# Mutating a nanobody against a head-tail connector protein

The target is a head-tail connector protein from Bacillus mycoides: MKDMLLQDVKSRLRITWDDEDAQLIKTIERGKAYLQNLCGTSFSFEQEDQVKQLLIERCRYEYNNALEDFEKNFRGELQRFIIDAALKERSKNETIQRNIS

The starting binder is a 126-residue nanobody: EVQLVESGGGLVQPGGSLRLSCAASGRTSSIKTSAWFRQAPGQEREFVAGIQSSGILTLYADSVRGRFTNSRDNSKNTLYLQMNSLRAEDTAVYYCAASDTGTLGATLFPESYKYWGQGTLVTVSS

This is the structural model for those sequences.
Amino acid sequence: MKDMLLQDVKSRLRITWDDEDAQLIKTIERGKAYLQNLCGTSFSFEQEDQVKQLLIERCRYEYNNALEDFEKNFRGELQRFIIDAALKERSKNETIQRNIS
Amino acid sequence: EVQLVESGGGLVQPGGSLRLSCAASGRTSSIKTSAWFRQAPGQEREFVAGIQSSGILTLYADSVRGRFTNSRDNSKNTLYLQMNSLRAEDTAVYYCAASDTGTLGATLFPESYKYWGQGTLVTVSS
Repeated sequence: MKDMLLQDVKSRLRITWDDEDAQLIKTIERGKAYLQNLCGTSFSFEQEDQVKQLLIERCRYEYNNALEDFEKNFRGELQRFIIDAALKERSKNETIQRNIS
Repeated sequence: EVQLVESGGGLVQPGGSLRLSCAASGRTSSIKTSAWFRQAPGQEREFVAGIQSSGILTLYADSVRGRFTNSRDNSKNTLYLQMNSLRAEDTAVYYCAASDTGTLGATLFPESYKYWGQGTLVTVSS
């Protein structure tokens, strides 16, 4: 099965070989869990949007043994992402609550 | 059961600084999220800053970003709020809040919290 995120991550890292694919898939899954746990919601990571770019950048930082710098370097973007996602989730829940009768 | 006690409030001039502390006791290992809120008379509680116990990334209200720094000392079970460049509109009772569940995004919302301190008054006045 082809993994479009794996190919996107490999492209970002300039990786053309396949023998690290299993490790990269694990890196991708850790990144997904990290971002979703920050927000308390799930993402598809299929759209070309902020959350996909944050995932790819986190994967790049982890691959280069620099993960401790990811939050420092992306603090502002992460804060905006988390706040926006939390407000959207609350607004969705309020709409559902109002529509129950 | 978790108890929270705020301290460090007081009277300060505009442009001054204060450091608030929130000491947690009881089953503190269960705390997953913590936050500071504030409430001026006649106003709803306003989010100030939030943090997960496992992380260093903090969310800030726009009104305080760049002036306030939220931090946590897990060895002392204490949450800190360093408030710099204080303004008259920062005058409020400041509350510490904690929950045994939640994500960093959920720290924005008062309904996310099981435990609240009694508050510490900060007055910014010339």

The site is mostly helical, running over target residues N37 to G40 and E71 to R90. From the binder's CDR2, L57 rests against target E71, R75 and L78, and L59 against target Q79, I82 and I83. The backbone of framework residue Y60 hydrogen-bonds to target Q79. In CDR3, T103, L104 and G105 lie along target N37 to G40, while L108, F109 and E111 meet the target between I83 and R90.

Numbering is sequential along each chain, not by an antibody scheme. Every structure and outcome here is a computed prediction, plausible but never measured. Each trial mutates the best design so far and is compared with it.

## Trial 1: L59->P/L104->I/L108->Y

Q: Is L59->P/L104->I/L108->Y predicted to give a better binder, a worse one, or an equivalent one?

A: A much worse one, so the starting design stays. The variant has no reliable pose. Binder L59 had covered target Q79, I82 and I83, L104 had held target L38, and L108 had touched target I83. Reshaping all these leucines probably spoils the hydrophobic fit, though none can be singled out.

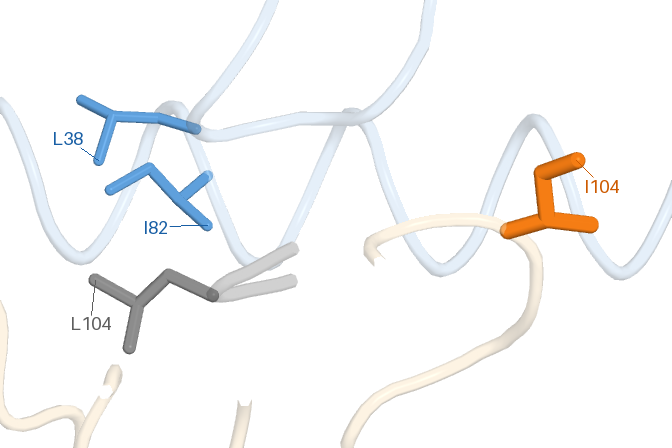
L104->I beside target L38 and I82, overlaid on the earlier pose, with the old side chain gray, the new one orange and target residues blue. These views use one predicted model apiece and draw its polar contacts as dashes; the text goes by what most predictions agree on, which may be fewer bonds.

## Trial 2: T103->G/G105->V/F109->R

Q: What does T103->G/G105->V/F109->R do to modelled binding?

A: It impairs binding severely and is dropped. The model cannot place this binder with confidence. T103 had leaned on target N37, C39 and G40, and F109 on target A86, L87 and R90. G105 had made a backbone hydrogen bond with target L38, a close approach that a branched valine might obstruct.

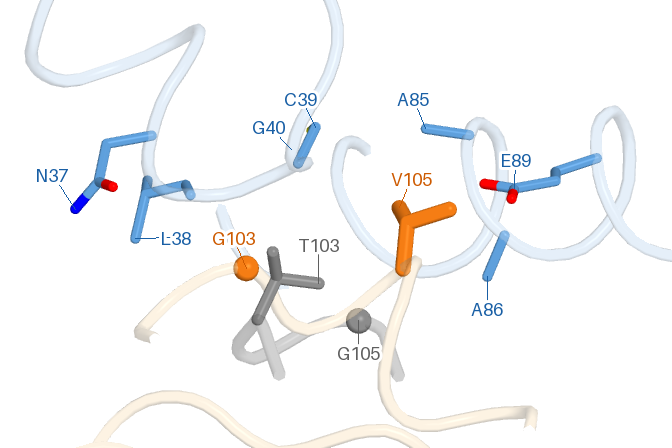
G105->V and T103->G among target N37 to G40, A86 and E89.

## Trial 3: I56->V/T103->N/G105->A

Q: Does predicted binding rise after I56->V/T103->N/G105->A?

A: Yes, it rises, and all three mutations carry forward. Binder A105 keeps the backbone bond with target L38 and adds contact with target C39, suggesting room for a methyl group. N103 trades threonine's contacts for one with target L38. V56, like the isoleucine before it, only grazes target E71. The credit cannot be divided among them.

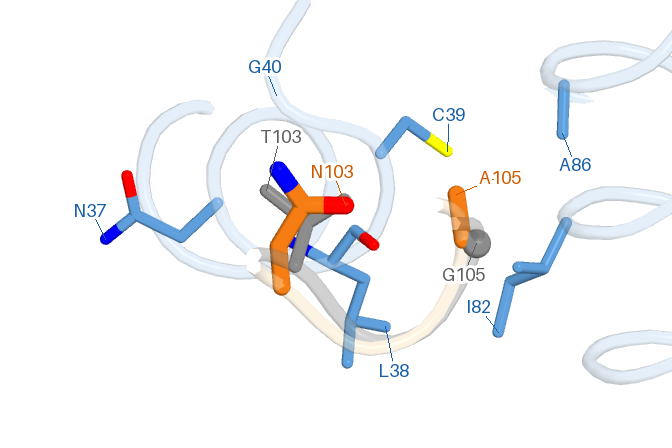
T103->N and G105->A beside target N37 to G40, I82 and A86.

## Trial 4: L59->Q/L104->P/L108->I

Q: Does L59->Q/L104->P/L108->I raise computed binding?

A: It doesn't; it lowers it sharply, leaving no dependable pose, and the trial 3 design stands. Glutamine puts a polar amide where binder L59 covered target I82 and I83. Proline constrains the backbone where L104 bonded with target L38, and isoleucine alters the shape that met target I83. Any of these could contribute.

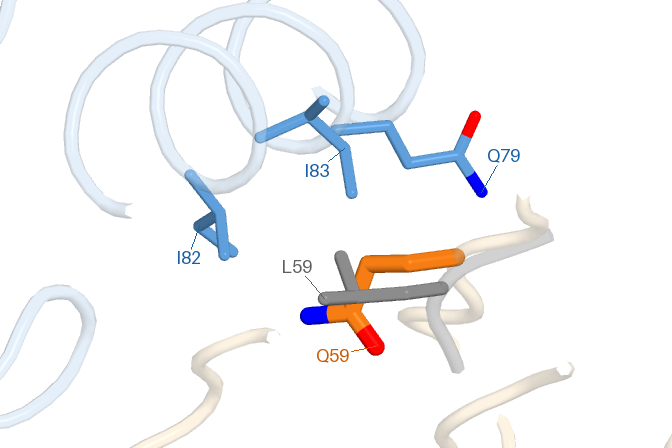
L59->Q facing target Q79, I82 and I83.

## Trial 5: A105->D/L108->F

Q: Should we expect a better, worse or equivalent binder from A105->D/L108->F?

A: A far worse binder, which is set aside. Its position on the target is uncertain. Binder A105 had sat close against target L38 and C39, where aspartate would probably be crowded and lose favorable contact with water. Phenylalanine also adds bulk where L108 met target I83.

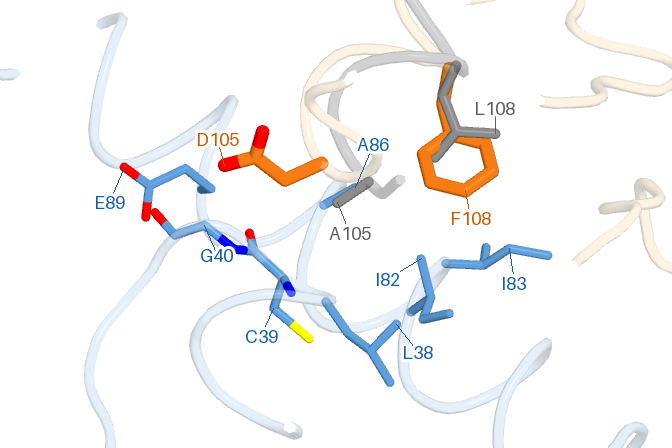
A105->D and L108->F near target L38, C39, I83 and A86.

## Trial 6: T58->V/Y113->L

Q: How does T58->V/Y113->L affect predicted binding?

A: It enhances binding, and this becomes the best design so far. Binder T58 had only brushed target Q79. V58 now hydrogen-bonds to it through the backbone, while Y60 loses its own bond to that residue. Binder V56 and L57 gain packing on target E71, and L57 on target L38, as N103 and L104 give up their packing on L38.

Position 113 has no lasting target contact before or after. The gain may come from CDR2 settling more closely, but neither mutation is tested alone.

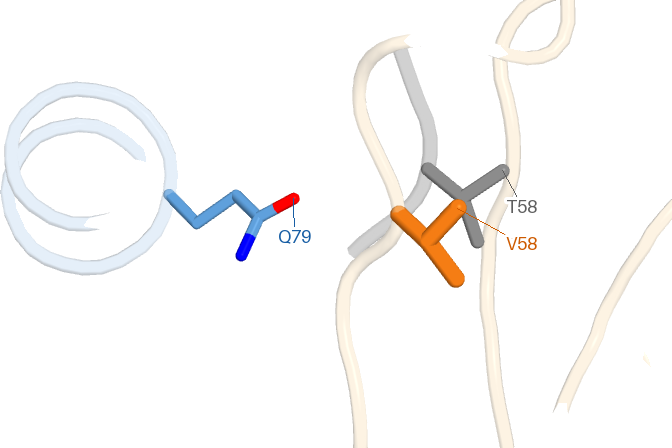
T58->V next to target Q79.

## Trial 7: T101->S/G102->D/A106->G

Q: Does modelled binding go up after T101->S/G102->D/A106->G?

A: No, it falls, so the trial 6 design remains. Binder positions 101 and 106 make no sustained contact in either form, and position 102 still just skims target N37 and L38. Binder N103 even gains a hydrogen bond to the backbone of target G40. The contacts do not explain the loss.

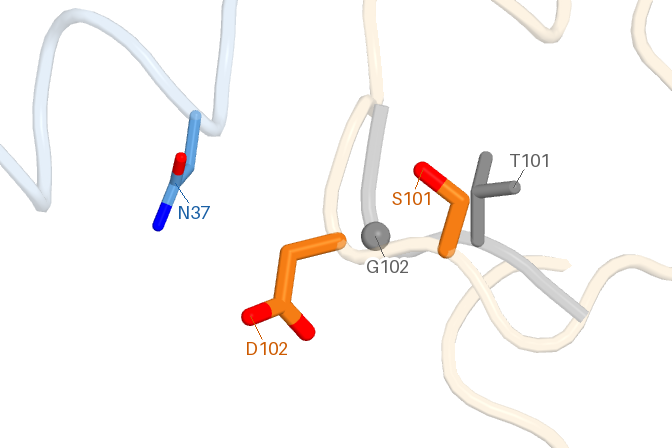
G102->D and T101->S near target N37.

## Trial 8: A105->R

Q: Is A105->R expected to raise binding?

A: It isn't; predicted binding drops steeply, and alanine stays. No credible pose emerges, and here a single mutation is responsible. Binder A105 had touched target C39 while its backbone bonded with target L38. Arginine is probably too large for so tight a space, a reading that also fits the valine and aspartate trials.

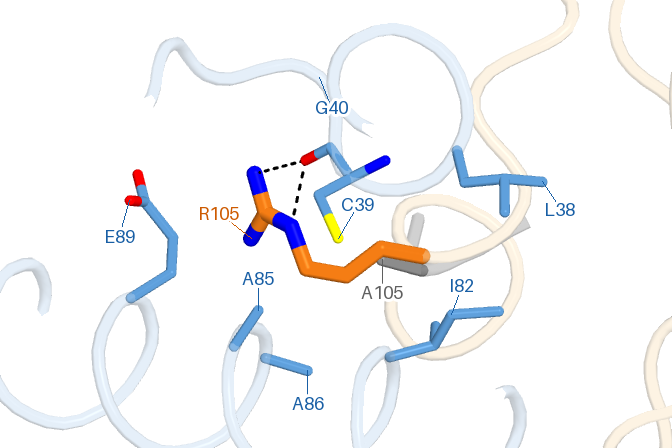
A105->R among target L38, C39, I82, A86 and E89.

## Trial 9: Q52->N/L104->K/F109->L

Q: In the model, is the Q52->N/L104->K/F109->L binder better, worse or equivalent?

A: Much worse, with no settled pose, and it is discarded. Binder Q52 had been at the fringe of target L38 and E71, and F109 had lain on target A86 and R90. L104 had shared a backbone bond with target L38. Lysine's charge may sit badly by that hydrophobic residue, though the trial does not isolate it.

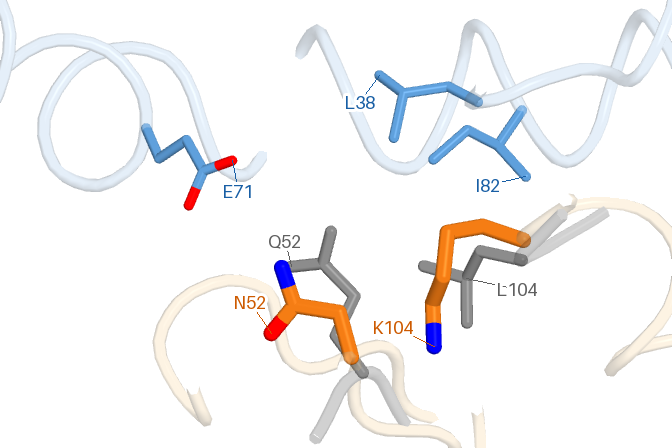
L104->K and Q52->N near target L38, E71 and I82.

## Trial 10: V56->W/L59->K/G102->N

Q: What is the computed effect of V56->W/L59->K/G102->N on binding?

A: It badly impairs binding, so nothing carries forward. The placement becomes unreliable. Bulky tryptophan replaces binder V56, which had touched target E71 and bonded to target R75 through its backbone. Lysine brings a charge to the patch around target I82 and I83 that L59 had covered. Both seem likelier causes than the change at G102, which had hardly reached the target.

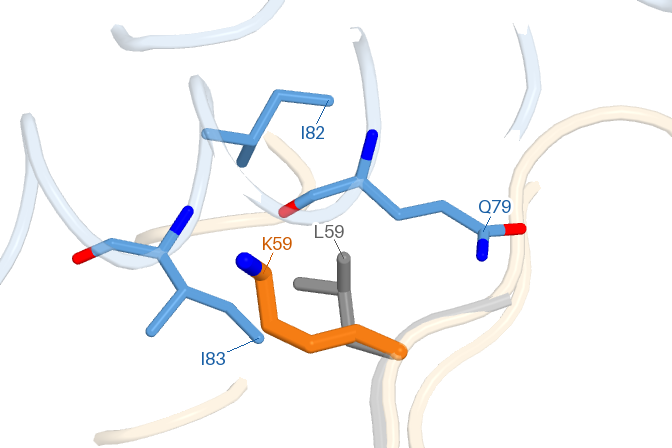
L59->K, overlaid on the earlier pose, with target Q79, I82 and I83.

## Trial 11: Q52->N/A106->G/F109->R

Q: Does Q52->N/A106->G/F109->R bring a rise in predicted binding?

A: Yes, it rises, and the variant is adopted. The pose shifts. Binder F109 had pressed on target A86 and R90, but R109 only grazes A86, and binder E111 loses its salt bridge with target R90. In exchange, binder S54 hydrogen-bonds to target E71, and N103 to the backbone of target G40. N52 lightly touches target E71, and position 106 still has no steady contact.

Each of these mutations appeared earlier in a losing combination, so a poor result for a group need not count against every member.

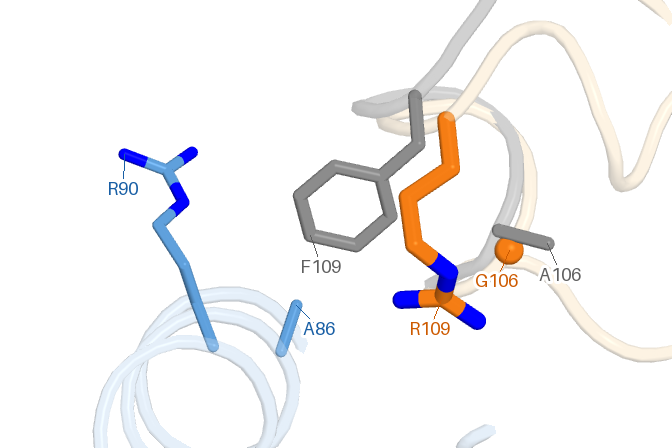
F109->R and A106->G with target A86 and R90.

## Trial 12: V58->L/N103->D

Q: Does V58->L/N103->D raise modelled binding?

A: It doesn't; it lowers it greatly, and the trial 11 design is kept. Yet binder L58 retains the backbone bond to target Q79. D103, like N103, bonds with the backbones of target N37 and G40 and rests on G40. These unchanged contacts offer no explanation. Partly burying aspartate's charge could be costly, but the leucine may also be responsible.

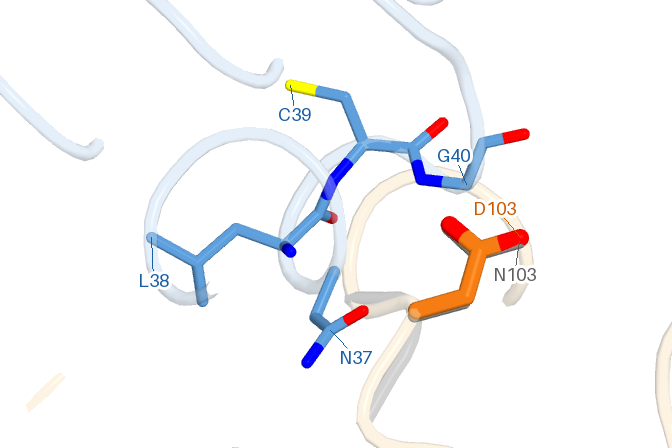
N103->D beside target N37 to G40.

## Trial 13: N52->D/A105->Y

Q: Better, worse or equivalent: what binder is predicted from N52->D/A105->Y?

A: A far worse one, and it is rejected. The model finds no trustworthy pose. Binder A105 had nestled against target C39 and A86, where a tyrosine ring is unlikely to fit. Aspartate at binder position 52 also brings a negative charge near target E71, which may add repulsion.

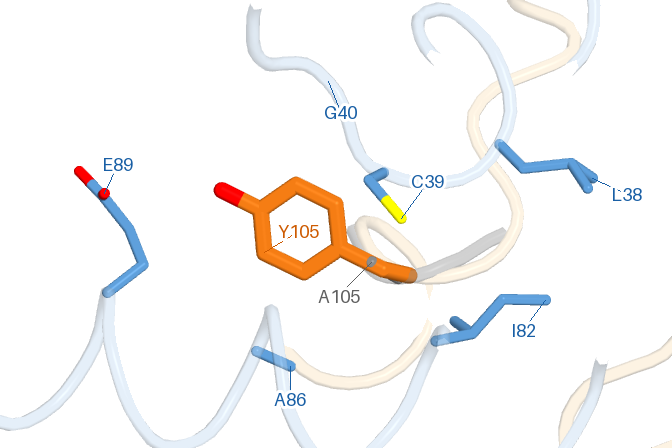
A105->Y among target L38, C39, I82 and A86.

## Trial 14: S54->I/L57->R/V58->E

Q: What does S54->I/L57->R/V58->E do to expected binding?

A: It impairs binding heavily, leaving the pose undetermined, and is not kept. Isoleucine lacks the hydroxyl with which binder S54 could bond to target E71. Arginine replaces L57, which had lain against target L38, E71, R75 and L78, and glutamate adds charge where V58 bonded to target Q79. Lost hydrophobic cover and poorly placed charges are plausible causes.

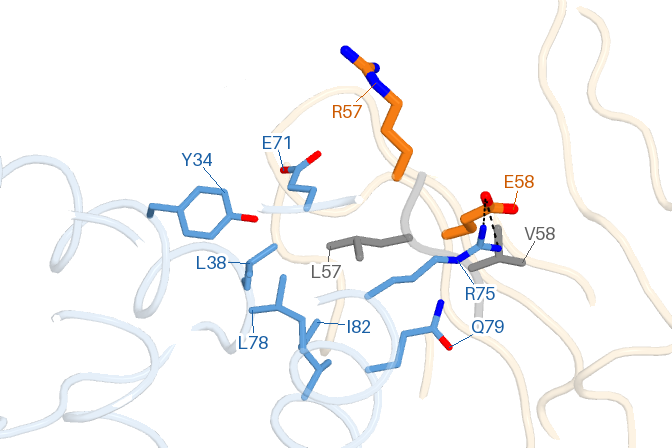
L57->R and V58->E near target L38, E71, R75, L78 and Q79.

## Trial 15: V58->I/L59->S/L104->P

Q: Does computed binding climb after V58->I/L59->S/L104->P?

A: No, it falls a long way, with no convincing pose, and the best design so far is unchanged. Serine is probably too small and polar to cover target I82 and I83 as binder L59 did. Proline may disturb both the backbone bond L104 made with target L38 and its contact with target I82. Isoleucine is a milder change for V58, beside target Q79, but its share is unknown.

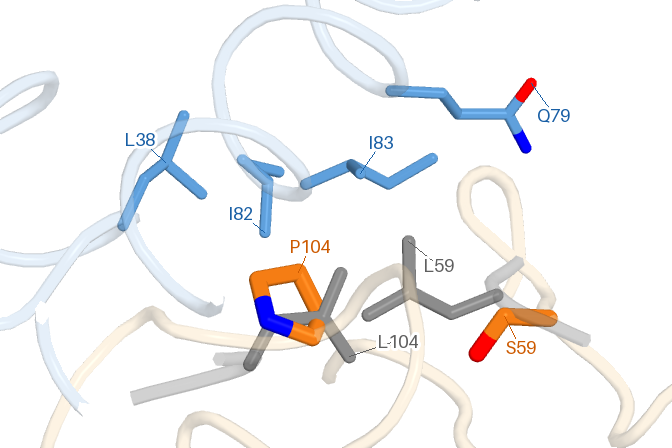
L104->P and L59->S with target L38, Q79, I82 and I83.

## Trial 16: G102->D

Q: Does G102->D raise predicted binding?

A: It does, and it is kept. Binder D102, like the glycine, only skims target N37 and L38, so the contacts do not account for the gain. Aspartate may restrain a flexible loop. The same mutation was part of the loss in trial 7, where both its companions and the parent design differed.

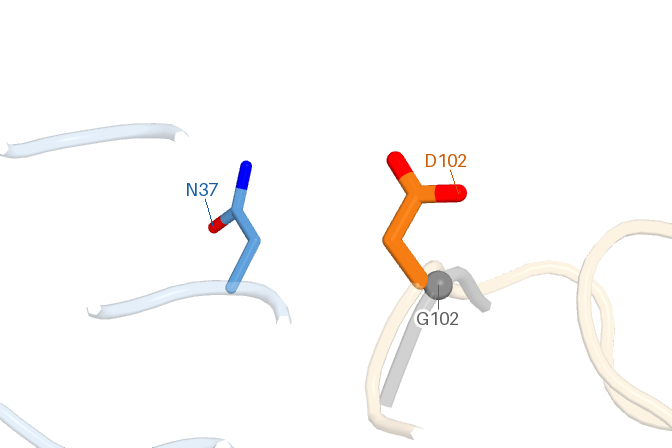
G102->D near target N37.

## The resulting design

The best design overall comes from trial 16: EVQLVESGGGLVQPGGSLRLSCAASGRTSSIKTSAWFRQAPGQEREFVAGINSSGVLVLYADSVRGRFTNSRDNSKNTLYLQMNSLRAEDTAVYYCAASDTDNLAGTLRPESLKYWGQGTLVTVSS

It carries Q52->N/I56->V/T58->V/G102->D/T103->N/G105->A/A106->G/F109->R/Y113->L. It is predicted to bind far better than the starting design, and its interface is modelled with confidence.

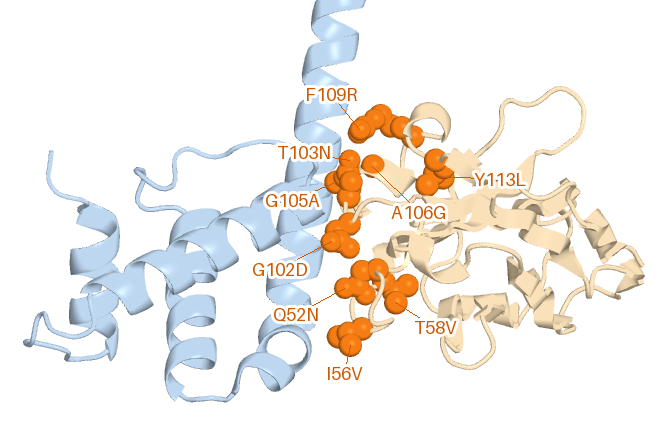
The whole final complex, with the target pale blue, the binder pale orange and side chains that differ from the start as orange spheres.

## What this target wants from a binder

The predictions favor a CDR2 that covers the target's helical surface with hydrophobic side chains. Binder V56 lies on target E71, K72 and R75, L57 spans target L38 and the stretch from E71 to Q79, and L59 covers target Q79, I82 and I83. Small, neutral polar residues, N52 and S54, hydrogen-bond to target E71, while the backbone of V58 holds target Q79.

In CDR3, they favor backbone pairing with target N37 and L38 through binder N103, L104 and A105. Asparagine at 103 also bonds to target G40, leucine at 104 reaches target I82, and alanine at 105 fits against target C39 and A86. Aspartate at 102 helps in this setting, whereas the phenylalanine at 109 and the salt bridge to target R90 appear dispensable.

The clearest thing to avoid is a side chain larger than alanine at binder position 105. The predictions also discourage replacing the leucines at 57, 59, 104 and 108, or placing aspartate at 52 or 103, although those changes were only tried alongside others.